Designing a minibinder against a DUF4276 family protein

The binder covers a largely helical patch on a DUF4276 family protein from Cytophagales, where leucine, isoleucine and phenylalanine side chains lie among histidines and other polar residues. All structures and binding outcomes described here come from computation, not measurement.

Target sequence: MCTLFSISSKEIWFVGPSIQQRQIEISPTTLTEKRAGCLIKIAADWPAFRQAATLRSTLCRSRLIVLFDSSQLSHEELIEIRIMREKHSWFAPIVYFDQPDLGKVIHAFNADLAGYCASADTIVDLMTMVQAVNGGKLSYTKGFCDLLRKYGFPVVENSQIKN

Starting binder, 81 residues: MDLEKYTFDPENLTLEDAEEFVEILKEVARENGLEELFEERYRDFENILEDYRGGLSEEKLAIALVMFLNGVKNELMEKAR

In silico complex, binder last:
């Protein structure tokens, strides 16, 4: 059972058009934000998200889960995300690959993000990953692991990164 | 040049080896009219080196270089057909 309905007082951000298109799939067929128990937010890109996120109080006690469209992130922005994650343990950045690009996959993997997913993943798979990330687990979906294998990186089952 | 025979192993790949293979990939790209693609991939290579200068571990560097070389090799082989 998906636990989306048990997630309360959490914010889930969808940053960028490709991942926002997946968020629409949740909205038409699922509960409203009230029934889902989470606050869904959107931003066009990293700068817009950063400005909105800066308004959050230092008293924030819940994880901030953010799914970034990889196409909207530069190499420099991936570095900024890594730094923010290292500075703030509550920040849980996830990267989504709609149109995979070799360089973006490598740089995102090197940025030590909280989660990685791809357009091949079902919405159930994506939400399962979000739940794992919310629980503090580093998570890689099957769709992302398939991208790593495509680029010759062996994936180990226990870590889903190495073979 | 037959790219298929090149294989890469993170335990044995040095940065010097990777730089040599990048030059091979550049020439193959030039021979096949794929210079714009290679130029974009070369920026990815430069970003990996920048990450290394910024503290990326030796282990992650080797993995990143293997992924890069395999990915560019496969991409060139596919687009040259």
């Amino acid at each position: 059972m998906c636990t989306l309905f048990s997630i309360s007082s959490k914010e889930i951000w969808f940053v960028g058009p490709s991942i926002q298109q997946r968020q629409i799939e949740i909205s038409p067929t699922t509960l409203t934000e009230k029934r889902a128990g989470c606050l869904i937010k959107i931003a066009a890109d990293w700068p817009a998200f950063r400005q909105a996120a800066t308004l959050r109080s230092t008293l924030c006690r819940s994880r901030l889960i953010v799914l970034f469209d990889s196409s909207q992130l530069s190499h420099e922005e991936l570095i900024e995300i890594r730094i923010m994650r290292e500075k703030h343990s509550w920040f849980a950045p996830i990267v989504y690959f709609d149109q995979p690009d070799l360089g973006k996959v490598i740089h995102a993997f090197n940025a030590d993000l909280a989660g990685y997913c791809a357009s091949a993943d079902t919405i159930v798979d994506l939400m399962t990953m979000v739940q794992a990330v919310n629980g503090g687990k580093l998570s890689y979906t099957k769709g992302f692991c398939d991208l790593l294998r495509k680029y010759g990186f062996p994936v180990v089952e226990n870590s889903q990164i190495k073979n | 040049m037959d790219l298929e025979k090149y294989t890469f192993d993170p335990e044995n790949l040095t940065l010097e080896d990777a730089e040599e293979f990048v030059e091979i990939l550049k020439e193959v790209a030039r021979e096949n009219g794929l210079e714009e693609l290679f130029e974009e991939r070369y920026r990815d290579f430069e970003n990996i080196l920048e990450d290394y200068r910024g503290g990326l571990s030796e282990e992650k560097l080797a993995i990143a270089l293997v992924m890069f070389l395999n990915g560019v090799k496969n991409e060139l082989m596919e687009k040259a057909r």

The starting design meets this surface mainly through its second and third helices. Binder I48 and M67 rest against target I106, while binder R41 and K60 form salt bridges with target D101 and D112, respectively. Each new design is made from the best one so far, called the parent, and compared with it.

What does N70I do in the binder's third helix, where the asparagine only grazes target Y151 and G152? The design comes out far behind in the prediction, and the parent stays. No reliable bound arrangement emerges, so there are no new contacts to explain the setback.

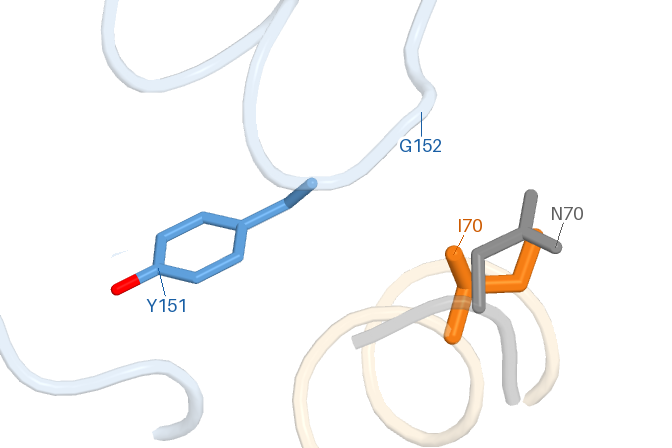
N70I overlaid on the parent's pose near target Y151 and G152, with the old side chain gray, the new one orange and target residues blue. Each close-up shows one of several predicted models, with close polar atoms joined by dashes; only those that persist from model to model count as bonds in the text.

How does the binder fare with I63T and V72F, both in the third helix? In the parent, I63 lies against target F153 and V72 brushes target L102. The pair is predicted to be beneficial, and both mutations are carried forward. T63 has only a faint contact with target F109, and F72 remains at the fringe of L102. These contacts do not account for the gain, and neither mutation can be credited alone.

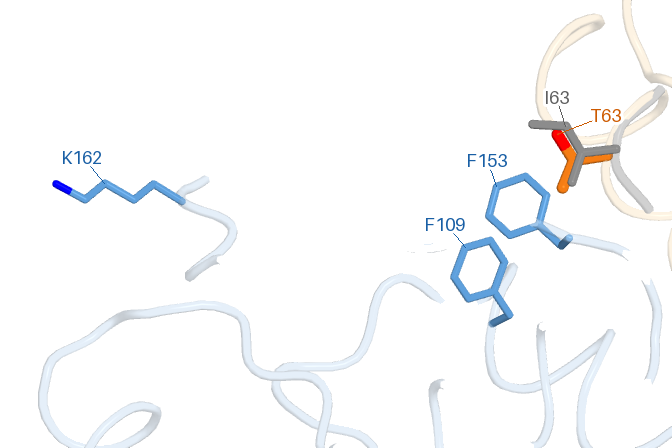
I63T with target F109, F153 and K162.

What if D51S is combined with A64F? D51, in the second helix, hydrogen-bonds to target H75 and H107, and A64, in the third, just reaches target I106 and N110. The combination is predicted to be strongly deleterious and is dropped. The binder can no longer be placed with confidence. Serine may be too short to reach the histidines, or phenylalanine too bulky for the space alanine occupies.

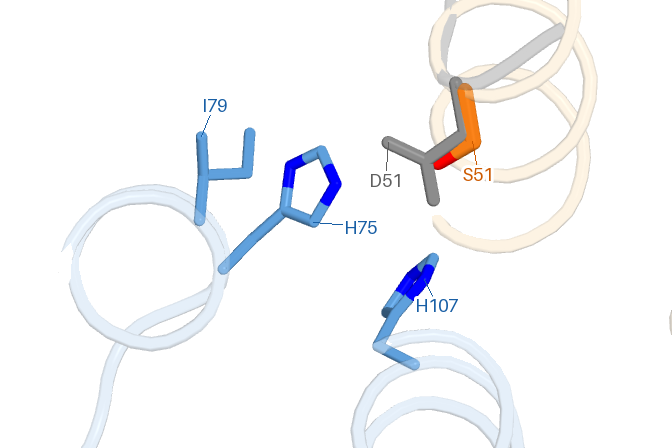
D51S superimposed on the parent's pose, with target H75, I79 and H107.

Does N74I matter, at a third-helix position that skims target K150? It is predicted to be neutral, and the parent keeps N74. The isoleucine settles against target Y151, but this extra nonpolar contact seems to bring no net advantage.

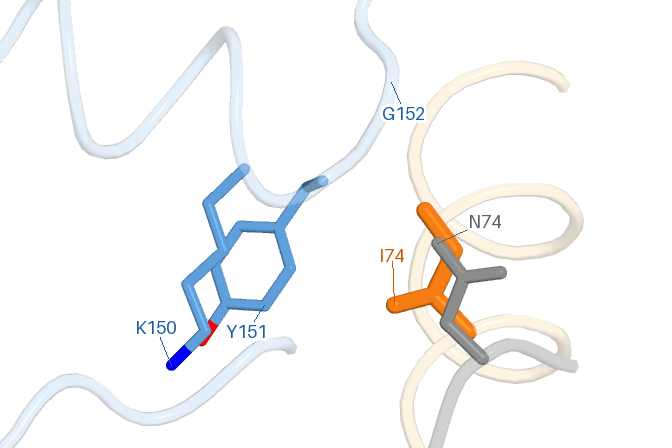
N74I beside target K150, Y151 and G152.

What comes of N47F, where the second-helix asparagine sits against target H75 and H107? This design comes out ahead in the prediction and becomes the parent. F47 meets the same histidines, and binder D44 gains a hydrogen bond to H107. An aromatic ring probably offers the histidine rings a broader packing surface than a small amide does.

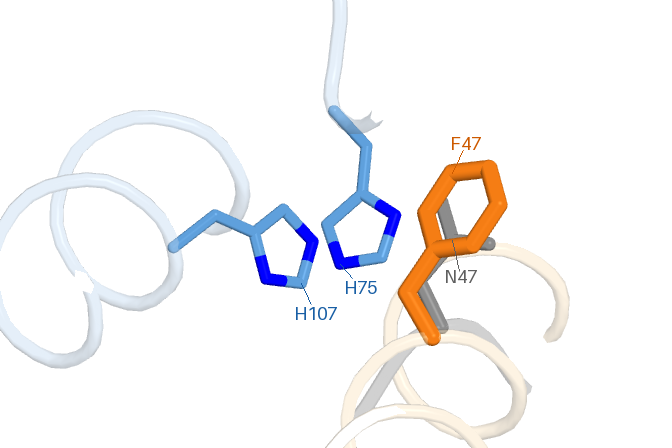
N47F with target H75 and H107.

How does R41H affect the second helix, where the arginine forms a salt bridge with target D101 and leans on target L102? The mutation is predicted to be deleterious, so R41 stays. Histidine keeps the L102 contact but lacks the salt bridge. It is both shorter than arginine and mostly uncharged, so the cost could lie in reach and shape as much as in charge.

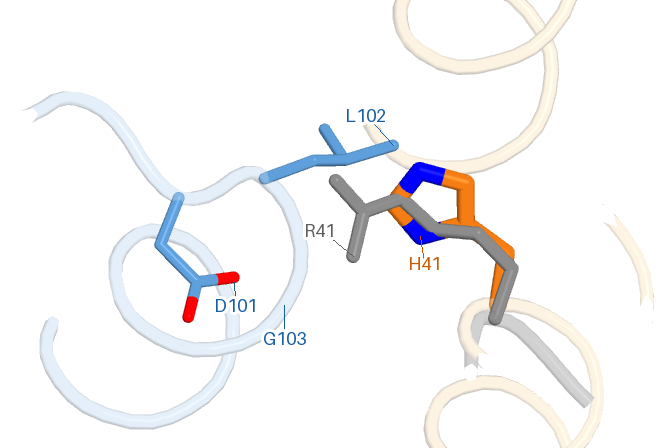
R41H near target D101, L102 and G103.

What happens when F68L and N70I are made together in the third helix? F68 rests on target I106, and N70 has only glancing contact with target Y151 and G152. In the prediction the pair comes out ahead, and both mutations pass into the parent. L68 still meets I106, I70 fits against target G152 and F153, and binder N74 gains a hydrogen bond to the backbone of Y151. Binder E40 and D44 no longer sit close to the like-charged target D101, though R41 loses its salt bridge there, which suggests that bridge is dispensable.

Better packing and less repulsion may both contribute. Since N70I alone falls far behind in the starting design, its effect appears to depend on F68L, on the mutations adopted in between, or on both.

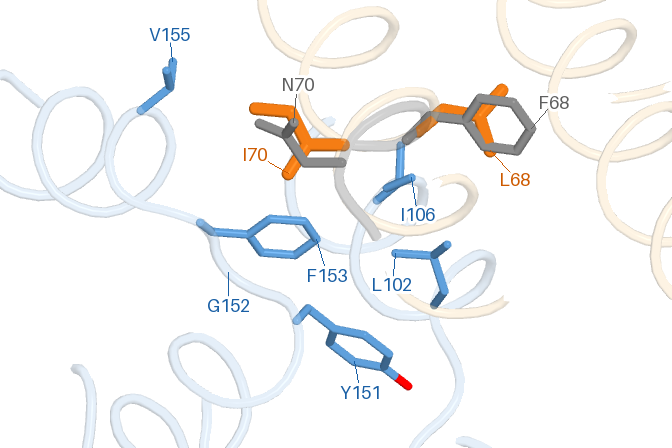
N70I and F68L among target L102, I106, Y151, G152, F153 and V155.

What is the effect of L61F, at a third-helix residue with no consistent target contact? The design lands far behind in the prediction and is set aside. Phenylalanine makes no consistent contact either, so the interface offers no explanation. The larger ring might disturb the packing of the binder's own helices.

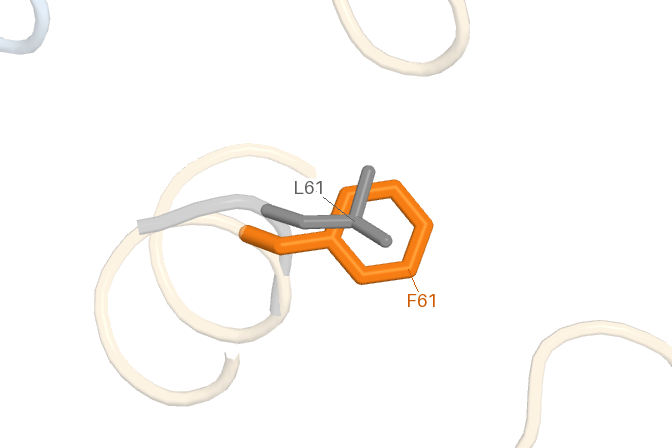
L61F, with no target residue near enough to be drawn.

How do D44R and F47E play out in the second helix? D44 hydrogen-bonds to target H107, and F47 lies against both H107 and target H75. Together the mutations are predicted to be highly deleterious, and neither is kept. The complex has no dependable modelled arrangement. Reversing one charge and replacing a ring with a carboxylate could each disrupt the contacts with the histidines.

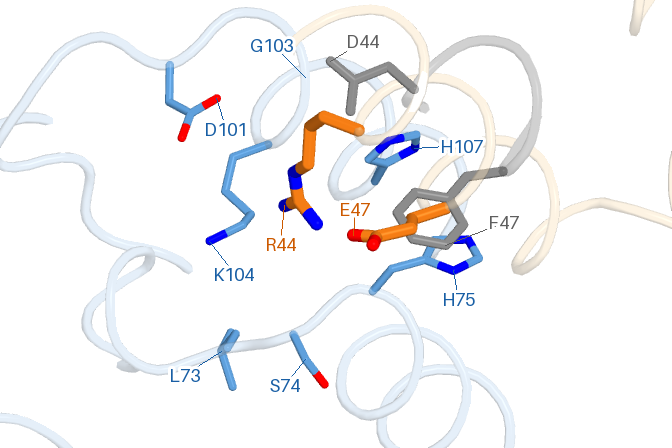
D44R and F47E overlaid on the parent's pose, with target residues including H75, D101 and H107.

What does A64S change, given the alanine's light contact with target I106 and N110? The design comes out about level in the prediction, and A64 remains. Serine hydrogen-bonds to N110, binder R41 regains its salt bridge with target D101, and binder K60 bonds to the backbone of target F109. These polar contacts may do little more than replace interactions with water.

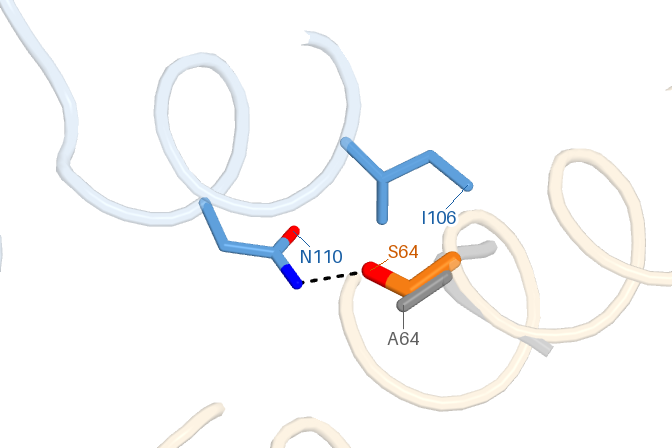
A64S next to target I106 and N110.

What about E50R with D51F? Both second-helix residues meet target H75, E50 only marginally and D51 through a hydrogen bond. The prediction puts this design far behind, leaving the parent unchanged. Its placement on the target is uncertain. Loss of the aspartate's hydrogen bond is a plausible cause shared with the D51S design, although a second mutation clouds each case.

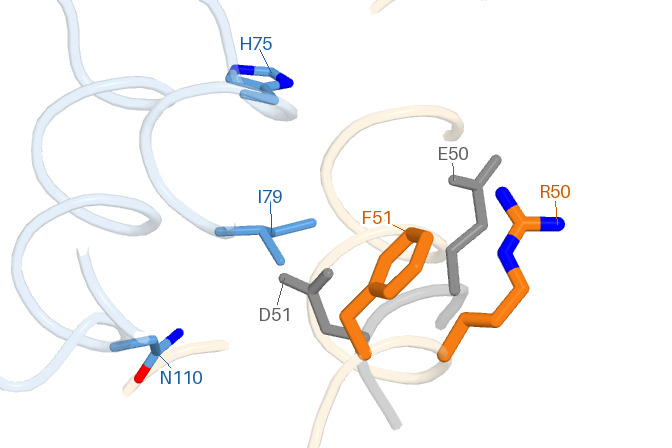
D51F and E50R with target H75, I79 and N110.

Where do L68M and N74E leave the binder? L68 sits on target I106, and N74 hydrogen-bonds to the backbone of target Y151. The pair comes out behind in the prediction and is not adopted. M68 keeps the I106 contact, but E74 only brushes Y151, and binder E40 is again close to target D101. That repulsion may contribute, as may the lost bond, since a charged glutamate side chain cannot donate a hydrogen bond as asparagine can. A cost from methionine cannot be excluded.

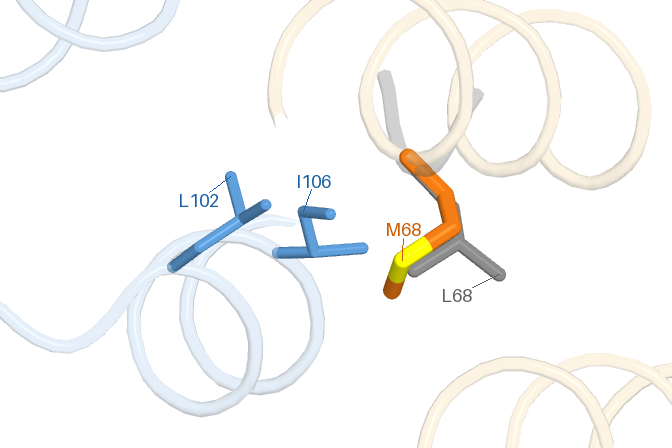
L68M with target L102 and I106.

What follows from F47N, which restores the original residue where phenylalanine meets target H75 and H107? The reversal is predicted to be strongly deleterious, and F47 is retained. Without the ring, no convincing bound position is found. This supports the inference that aromatic packing against the histidines helps anchor the binder.

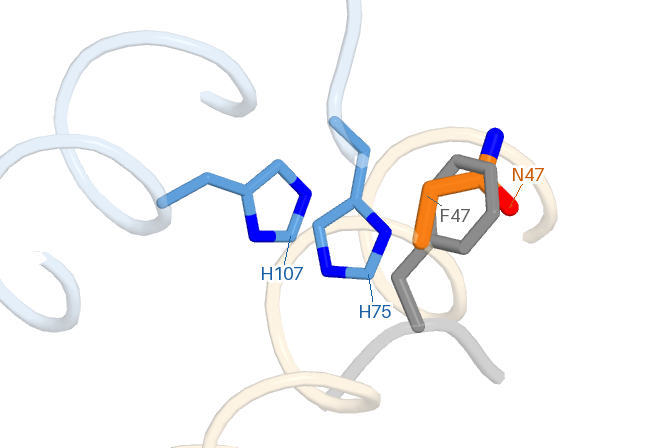
F47N superimposed on the parent's pose beside target H75 and H107.

How does the third helix respond to M67N, where methionine lies against target I106 and F153? The change is predicted to be neutral, and M67 stays. Asparagine reaches both residues, while binder D51 gains packing against target H75 and binder I70 loses it against F153. These shifts may offset each other, and methionine itself seems not to be required.

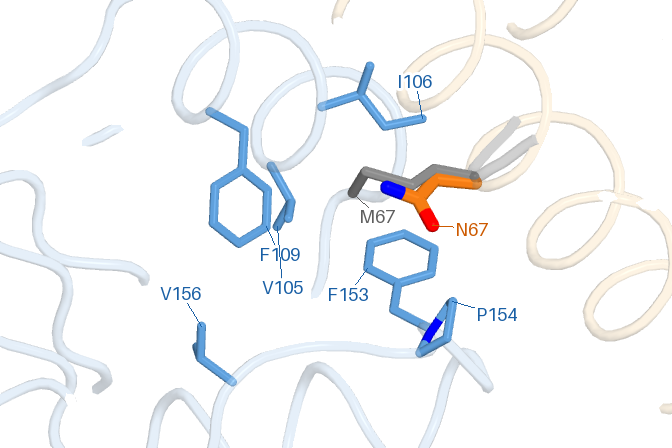
M67N among target V105, I106, F109, F153, P154 and V156.

What does G71E do, at a third-helix glycine lightly touching target L102, Y151 and F153? It comes out far behind in the prediction and is discarded. No trustworthy bound structure results. Glutamate probably brings both bulk and charge into a tight, largely nonpolar space.

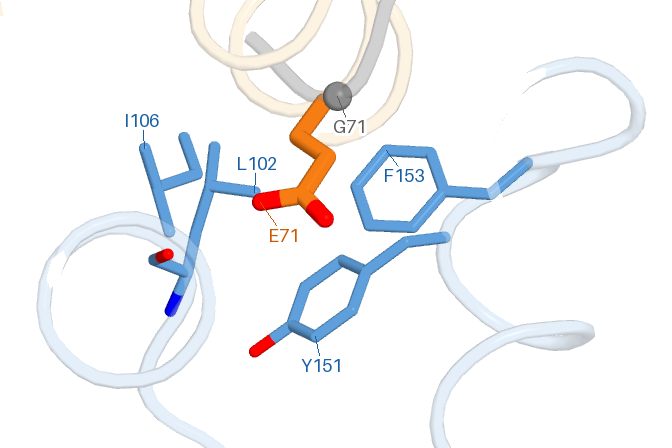
G71E overlaid on the parent's pose, with target L102, I106, Y151 and F153.

The best design overall carries N47F, I63T, F68L, N70I and V72F. It comes out far ahead of the starting design in the prediction, and its interface is modelled with confidence.

Final sequence: MDLEKYTFDPENLTLEDAEEFVEILKEVARENGLEELFEERYRDFEFILEDYRGGLSEEKLATALVMLLIGFKNELMEKAR

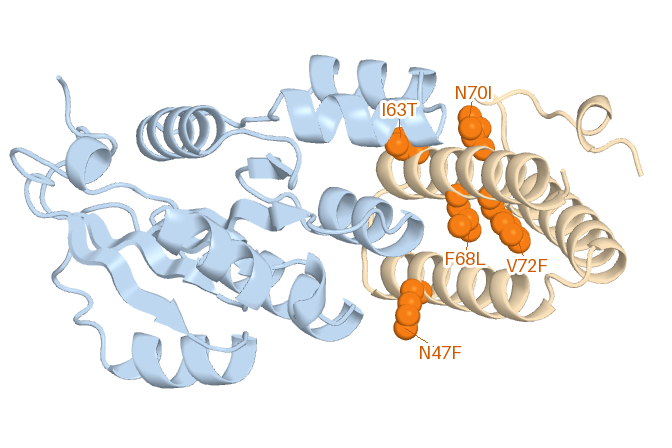
The final complex, with the target pale blue, the binder pale orange and the side chains that differ from the start as orange spheres.

What, then, does this target want from a binder? Around target H75 and H107, the predictions favor an aromatic ring at binder position 47, the one gain traced to a single mutation, flanked by the hydrogen-bonding aspartates D44 and D51. In the favored design, binder I48, M67 and L68 cover target I106 with nonpolar side chains, although position 67 also tolerates asparagine. Binder I70 covers target G152 and F153, but is favored only in company with other mutations, and binder N74 supplies an amide for the backbone of target Y151.

Elsewhere, binder R41 and E75 lie against target L102, with arginine preferred to histidine at 41. Binder L56 meets target N110, and the positive charge of binder K60 pairs with target D112.

The predictions argue against glutamate in place of binder G71, phenylalanine in place of L61, and designs that give up the ring or the aspartates facing the target's histidines. They also disfavor L68M with N74E, and they give no clear reward for the extra contacts made by serine at 64 or isoleucine at 74.